Biochemist: The target is a GIY-YIG nuclease family protein from Cytophagales, possibly just one domain of it.

Target: MNRKGDRKKKPGEIEIQMEDVEIILGDDVVHLDKIINIVYCARCEVGYNSTIENYTIYLNKLDDILFVGQCAKCKNQVARYVETGENHSKAEVARHIRTIKKEFKVIKAKKL

Starting minibinder: QLKRYKVYVSGKIHYVVLDDFYPDSSQVFFIPKGKTISVDENADYEPINLSDEDDENDFVEVKLRRKKQ

Backbone model:
Amino acid sequence: MNRKGDRKKKPGEIEIQMEDVEIILGDDVVHLDKIINIVYCARCEVGYNSTIENYTIYLNKLDDILFVGQCAKCKNQVARYVETGENHSKAEVARHIRTIKKEFKVIKAKKL
Amino acid sequence: QLKRYKVYVSGKIHYVVLDDFYPDSSQVFFIPKGKTISVDENADYEPINLSDEDDENDFVEVKLRRKKQ
Repeated sequence: MNRKGDRKKKPGEIEIQMEDVEIILGDDVVHLDKIINIVYCARCEVGYNSTIENYTIYLNKLDDILFVGQCAKCKNQVARYVETGENHSKAEVARHIRTIKKEFKVIKAKKL
Repeated sequence: QLKRYKVYVSGKIHYVVLDDFYPDSSQVFFIPKGKTISVDENADYEPINLSDEDDENDFVEVKLRRKKQ
């Protein structure tokens, strides 16, 4: 059971894996290390940036990517956002991934 | 090369890194309901509310990004 205050999955979001993120980002995967290591943490307040750890990755209904996890320094809940839905080619890839995940889920549901 | 950007969270100043390495990335704030986030009037960055009314969370999810162009 999630603790009160933990971010809950929103309607329209699907959970994706890092492999999916890499496919969506394409050549921009070169920025991924910086994205996860330059993360705002409200609790650390005097820090410049933190690393997000133990995260879950969501693709939201805007075809944007959201990381939700913990600050490596203090374990406070943090998140990081990538606006892949603003890029036409990345958004097309994201929609394809959503379709694959949806089709796979239907196939599993029909198994006995 | 990391630039720090001033935001006001419930009247307190916080500094957030919004670097130029990838303009389509943004930082996220979890703002307790009833609290506010703002930036200076002439800022070239902006908070954008990501939360819906039906959100089960105790907070408003806000992304902070550089204005494009």

Structural biologist: Binding has not been measured; every structure and effect here is a computed prediction.

Biochemist: The first mutant is S26L, L50F and E61G. The binder's Ser26 hydrogen-bonds through its backbone to the target's Arg80 and Tyr81, Leu50 touches the target's Lys10 and Tyr81, and Glu61 forms salt bridges with its Arg7 and Lys10. Is it predicted to help, hurt or be neutral?

Structural biologist: It hurts badly. Phe50 still meets the target's Tyr81, but the hydrogen bonds and salt bridges disappear and the binder shifts. Losing these polar anchors probably unseats it.

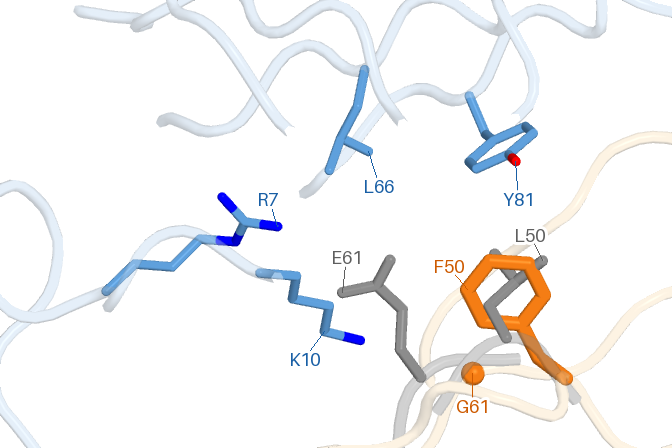
L50F and E61G near the target's Arg7, Lys10 and Tyr81, with old side chains gray, new ones orange and target residues blue. In every panel, a dashed line is a polar contact in that particular model; the discussion ignores those that don't recur across predictions.

Biochemist: Take V17M and F29Y. Val17 rests against the target's Ile38 and Tyr48, and Phe29 against its Tyr40. Does this improve predicted binding, or is it a liability?

Structural biologist: It's a serious liability. Both new side chains keep the same partners, so the contacts don't explain it.

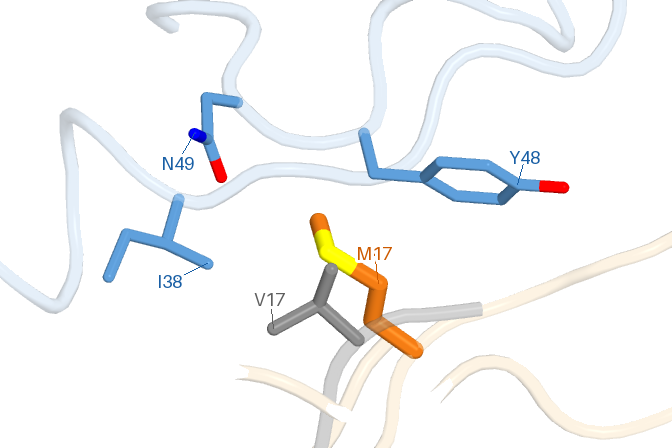
V17M beside the target's Ile38 and Tyr48.

Biochemist: How should D24N, V28T and F59M rank against the parent? Asp24 pairs backbones with the target's Glu83, Val28 lies on its Ala79, Arg80 and Tyr81, and Phe59 on its Arg7.

Structural biologist: Far below it, with no reliable predicted placement. Threonine may be too polar for the valine's niche, but the other changes could be responsible.

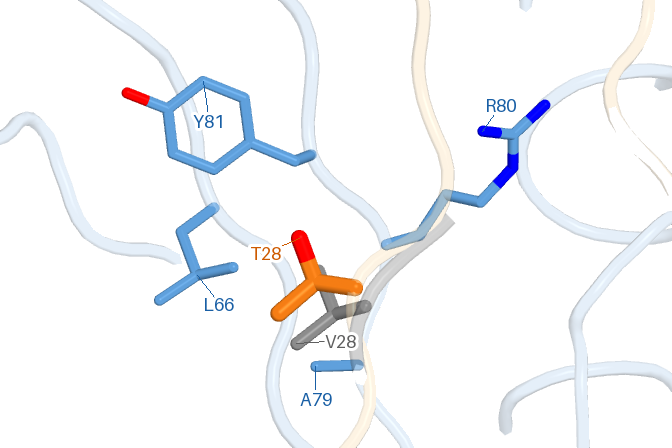
V28T with the target's Ala79, Arg80 and Tyr81.

Biochemist: Rate S25A, Q27F and F59I. Ser25 grazes the target around Arg80, and Phe59 leans on its Arg7. Gln27 hydrogen-bonds to the backbone of the target's Ile38 and Tyr40.

Structural biologist: They hurt in the prediction. Ala25 stays peripheral and Ile59 touches the target's Gly5 and Arg7, but Phe27 only skims its Tyr40 and Arg80. A phenyl ring cannot replace the amide's hydrogen bonds, which likely matters.

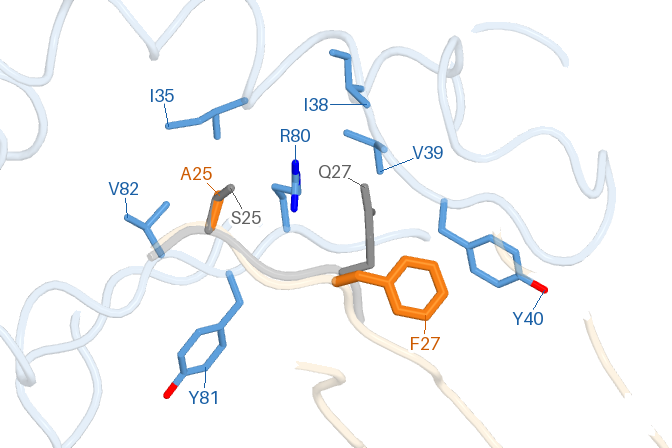
Q27F and S25A near the target's Ile38, Tyr40 and Arg80.

Biochemist: Are Y15F, S26P and K68R an improvement or a liability? Tyr15 brushes the target's Tyr40, Ser26 has its backbone bonds, and Lys68 pairs with the target's Glu83 and Glu86.

Structural biologist: They improve predicted binding, and this mutant becomes the parent. Pro26 keeps the backbone bonds and nestles against the target's Tyr81 and Glu83, while the binder's Ser25 gains a backbone bond to the target's Arg80. Arg68 still bridges to Glu83, and Phe15 stays marginal. Proline may brace the loop, though its contribution isn't isolated.

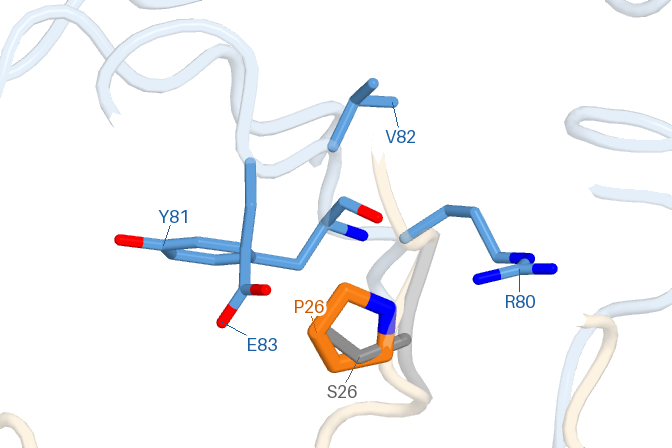
S26P beside the target's Arg80, Tyr81 and Glu83.

Biochemist: Where do L2Y, V16A and V17I rank against this parent? Leu2 and Val17 touch the target's Ile38, and Val16 its Tyr40.

Structural biologist: Far below it in predicted binding. Tyr2 keeps the target's Ile38, Ile17 moves to its Tyr48, and Ala16 loses contact. Alanine is probably too short, and the binder's Gln27 and Val28 also lose some packing.

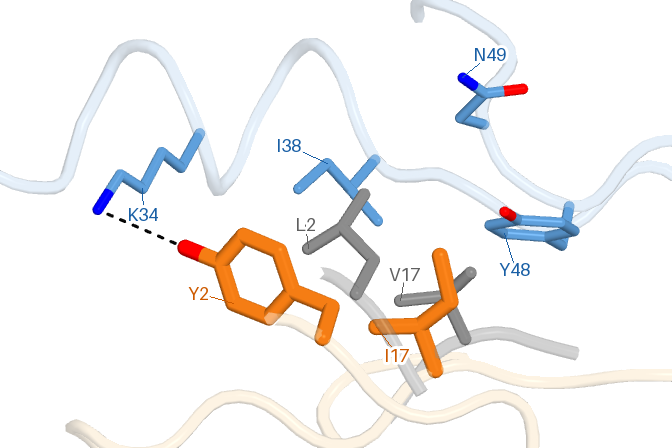
V17I and L2Y near the target's Ile38 and Tyr48.

Biochemist: Do H14V and V16I help, hurt or neither? His14 hydrogen-bonds to the target's Tyr40 and touches its Glu45; Val16 also sits against that tyrosine.

Structural biologist: They are predicted to hurt greatly. Both new residues touch the target's Tyr40, but valine cannot supply the hydrogen bond, and the binder's Leu2 and Val17 leave the target's Ile38. Nonpolar contact alone seems insufficient here.

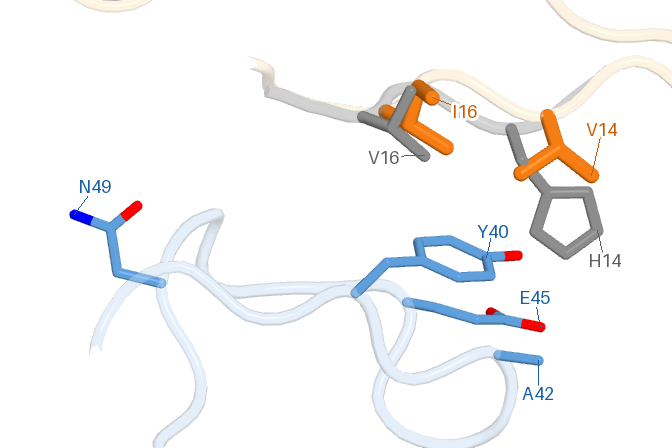
H14V and V16I around the target's Tyr40 and Glu45.

Biochemist: Do P23V, F30D and R65K improve binding? Pro23 touches the target's Asp28, Phe30 covers its Gln77, Val78 and Ala79, and Arg65 pairs with its Glu83.

Structural biologist: They're a major predicted liability. Val23 keeps its partner and Lys65 switches to the target's Glu86, but Asp30 holds nothing steadily. A small charged group is probably a poor cover for that largely nonpolar patch.

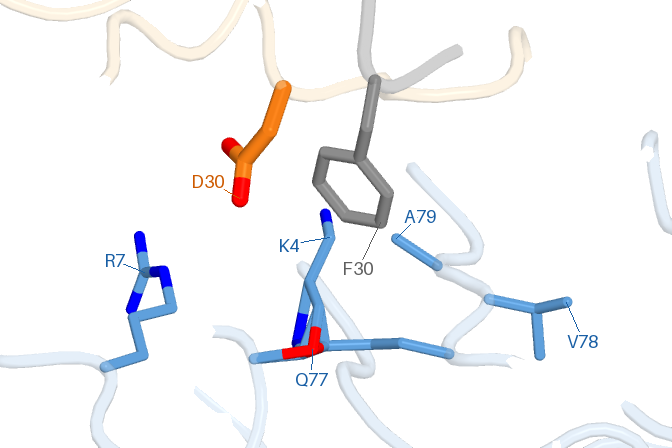
F30D by the target's Gln77, Val78 and Ala79.

Biochemist: How do Y22N and P26I compare with the parent? Tyr22 hydrogen-bonds to the target's Asn87, and Pro26 holds its Arg80, Tyr81 and Glu83.

Structural biologist: They rank far below it in the prediction. Asn22 touches the target's His31 instead. Ile26 keeps the backbone bond to the target's Tyr81, but both it and Ser25 lose theirs to Arg80, suggesting a less well seated loop.

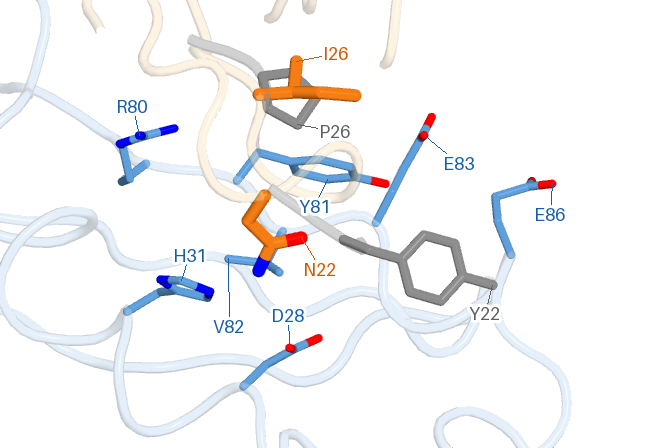
P26I and Y22N near the target's His31, Arg80, Tyr81 and Glu83.

Biochemist: Rate P26S and F30L. Pro26 sits against the target's Tyr81 and Glu83, and Phe30 spans its Gln77 to Ala79.

Structural biologist: They hurt predicted binding a lot. Ser26 keeps the backbone bonds and adds a hydrogen bond to the target's Glu83, but Ser25 lets go of its Arg80, and Leu30 misses its Ala79. A looser loop, a smaller hydrophobe or both could be responsible.

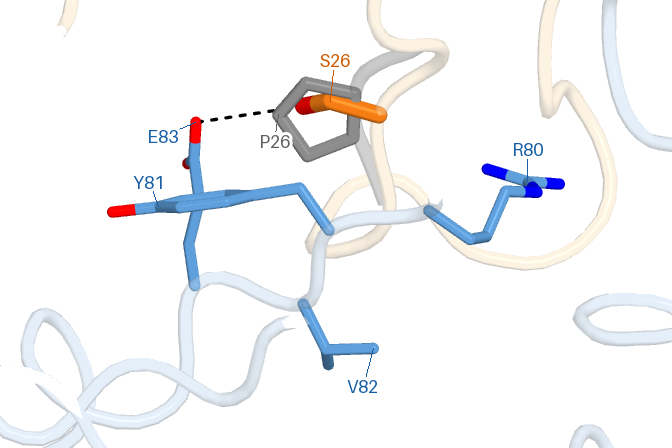
P26S beside the target's Arg80, Tyr81 and Glu83.

Biochemist: Are I13V and F15Y a gain or a liability? Ile13 grazes the target's Glu45, and Phe15 its Tyr40 and Glu45.

Structural biologist: Neither; the prediction is about neutral, and the parent stays. Val13 has no lasting contact and Tyr15 only brushes the target's Tyr40. This suggests Y15F contributes little to the earlier gain.

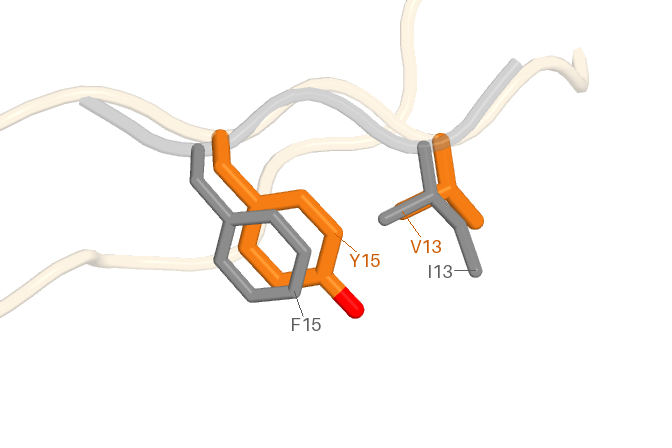
F15Y and I13V, with no target residue near enough to draw.

Biochemist: Where do S51E, N57Y and E61N rank? Ser51 skims the target's Lys10, Asn57 hydrogen-bonds to its Lys8 backbone, and Glu61 bridges its Arg7 and Lys10.

Structural biologist: Far below the parent, without a trustworthy predicted pose. Removing Glu61's charge beside this basic stretch of the target is one plausible cause.

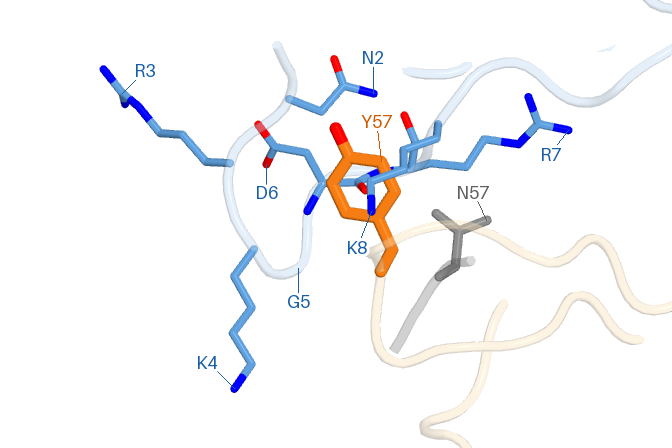
N57Y near the target's Arg7 and Lys8, with the mutant laid onto the parent's pose.

Biochemist: Do H14Y, Y22F and S51H help or hurt? His14 hydrogen-bonds to the target's Tyr40 and Tyr22 to its Asn87, while Ser51 lightly touches its Lys10.

Structural biologist: They hurt, by the prediction. Tyr14 only grazes the target's Tyr40, and Phe22 settles against its Asp28, His31 and Ile35. His51 meets the target's Lys10, but Glu61 loses its bridge there. The new contacts apparently don't repay the lost polar bonds.

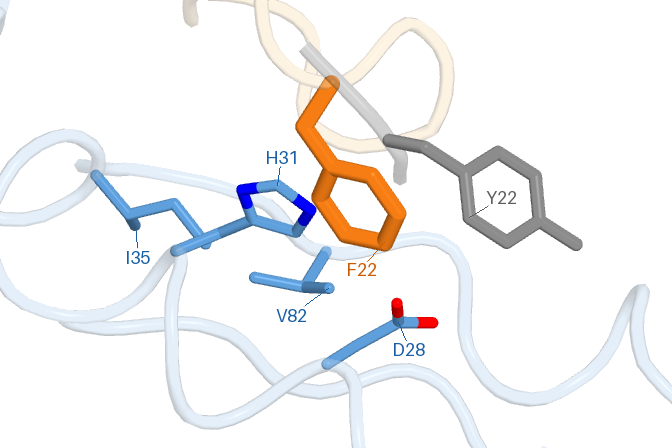
Y22F by the target's Asp28, His31 and Ile35, with the parent laid onto the new pose.

Biochemist: Do V17N, Q27Y and D58Y improve binding? Val17 touches the target's Ile38, Gln27 bonds to its Ile38 and Tyr40 backbone, and Asp58 brushes its Lys4 and Gly5.

Structural biologist: They're a large predicted liability. Tyr58 rests on the target's Lys4, but Asn17 leaves its Ile38, and Tyr27 meets its Tyr40 without the hydrogen bonds. The binder's Asp24 and Pro26 lose backbone bonds too. As with Q27F, a ring seems a poor substitute for glutamine.

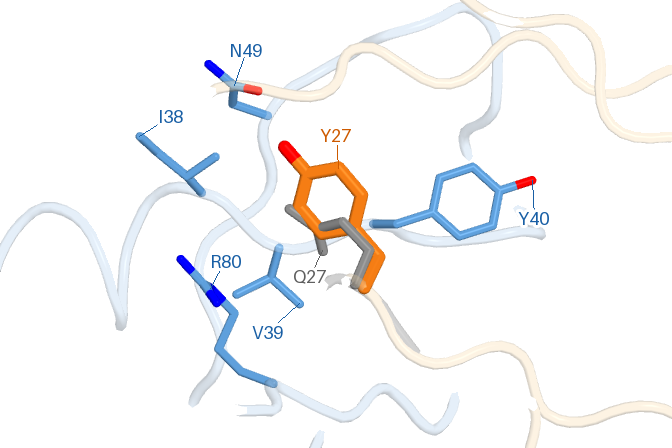
Q27Y near the target's Ile38, Tyr40 and Arg80.

Biochemist: How should R4L and V9N rank? Arg4 only skims the target's Gly47 and Tyr48, and Val9 has no regular partner.

Structural biologist: Above the parent in predicted binding, so this mutant replaces it. Leu4 lies against the target's Tyr48 and Asn9 hydrogen-bonds to its Tyr40. The binder's His14 gains the target's Ala42, though Leu2 leaves Ile38. Leucine suits an aromatic surface and an amide suits a polar partner, so either change may be responsible.

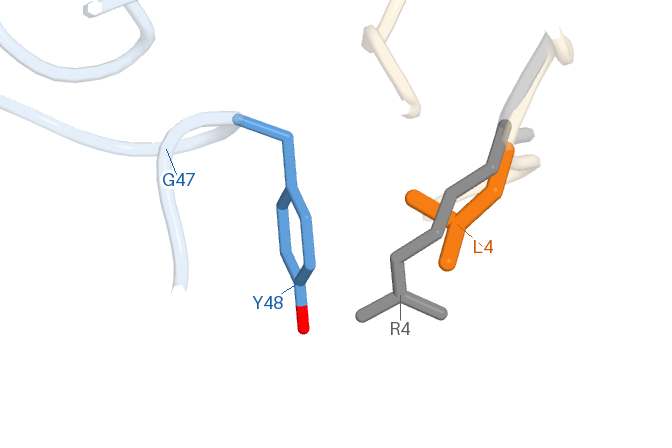
R4L beside the target's Gly47 and Tyr48.

Biochemist: Rate D24R, F59S and E61I. Asp24 sits near the like-charged Glu83 of the target, Phe59 covers its Gly5 to Arg7, and Glu61 bridges its Arg7 and Lys10.

Structural biologist: They are predicted to hurt. Arg24 gains salt bridges to the target's Glu83 and Glu86, but Ser59 loses contact and Ile61 merely touches its Arg7. Losses at the basic end probably outweigh any benefit at the acidic patch.

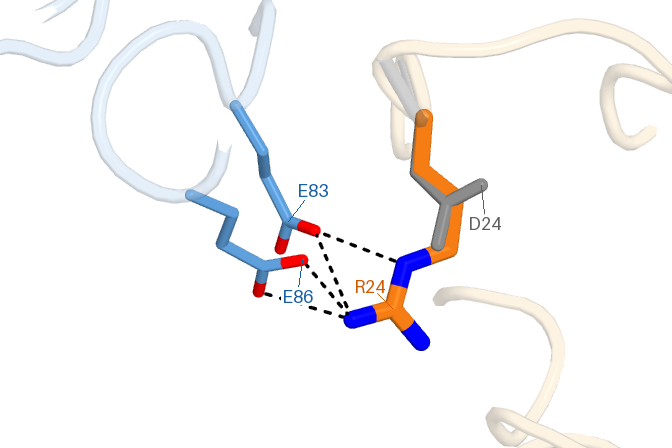
D24R with the target's Glu83 and Glu86.

Biochemist: Are Y22F and F29I an improvement or a liability? Tyr22 hydrogen-bonds to the backbone of the target's Glu86 and Asn87, and Phe29 lies against its Tyr40.

Structural biologist: A severe liability in the prediction. Phe22, lacking the hydroxyl, moves to the target's Asp28, Ile35 and Val82, while Ile29 still touches its Tyr40. Lost hydrogen bonds or the missing ring at 29 could explain it.

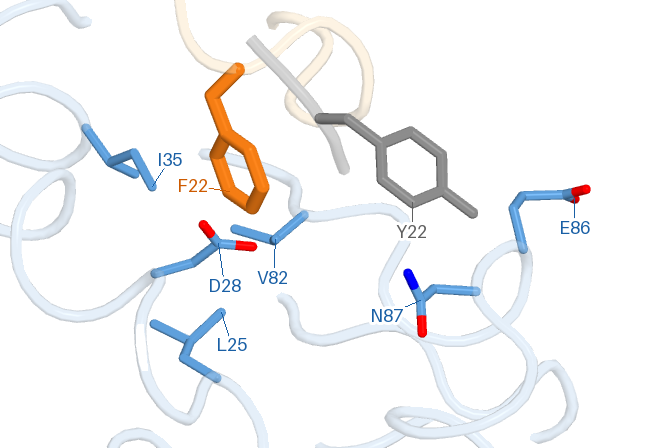
Y22F among the target's Asp28, Ile35, Val82, Glu86 and Asn87.

Biochemist: Where do E61F and R68Y rank? Glu61 pairs with the target's Arg7 and Lys10, and Arg68 with its Glu83 and Glu86.

Structural biologist: Far below the parent; the prediction finds no dependable pose. Neither ring can form salt bridges, so the mutant probably loses its grip on both charged patches.

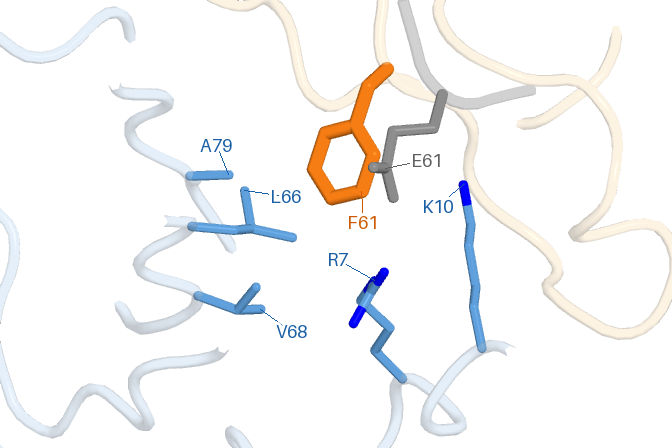
E61F near the target's Arg7, Lys10 and Leu66.

Biochemist: Which design is best overall?

Structural biologist: The one carrying Y15F, S26P and K68R plus R4L and V9N. It is predicted to bind far better than the start, with a confidently modelled interface.

Final design: QLKLYKVYNSGKIHFVVLDDFYPDSPQVFFIPKGKTISVDENADYEPINLSDEDDENDFVEVKLRRKRQ

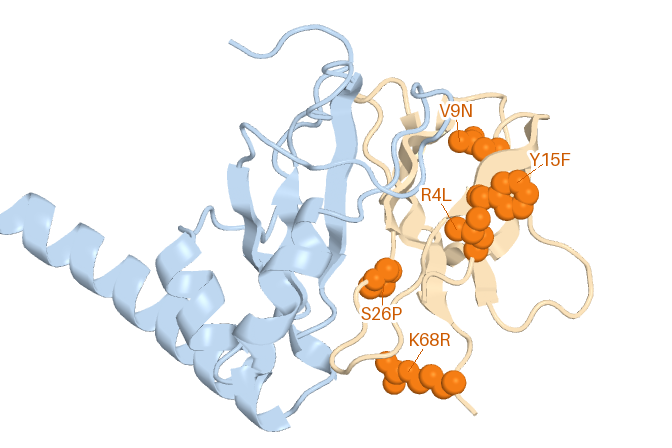
The final complex, with the target pale blue, the binder pale orange and side chains that differ from the start as orange spheres.

Biochemist: What does this target want from a binder?

Structural biologist: The predictions favor a loop and strand hydrogen-bonded along the target's Arg80 to Glu83, with binder Pro26, Gln27 reaching the target's Ile38 and Tyr40 backbone, and nonpolar Val28 and Phe30 covering its Gln77 to Tyr81. Around the target's Tyr40, they favor hydrogen bonds from Asn9 and His14 and packing from Val16 and Phe29. Leu4 and Val17 suit the target's Tyr48, and Tyr22 offers a hydroxyl near its Asn87.

Charges should be complementary: binder Glu61, beside Phe59, for the target's Arg7 and Lys10, and binder Lys63, Arg65 and Arg68 for its acidic patch at Glu83 and Glu86. The predictions disfavor rings at binder position 27, smaller residues at 30, replacing Pro26 or Tyr22, and removing the charge at 61. Every mutant combines changes, so these preferences remain inferences.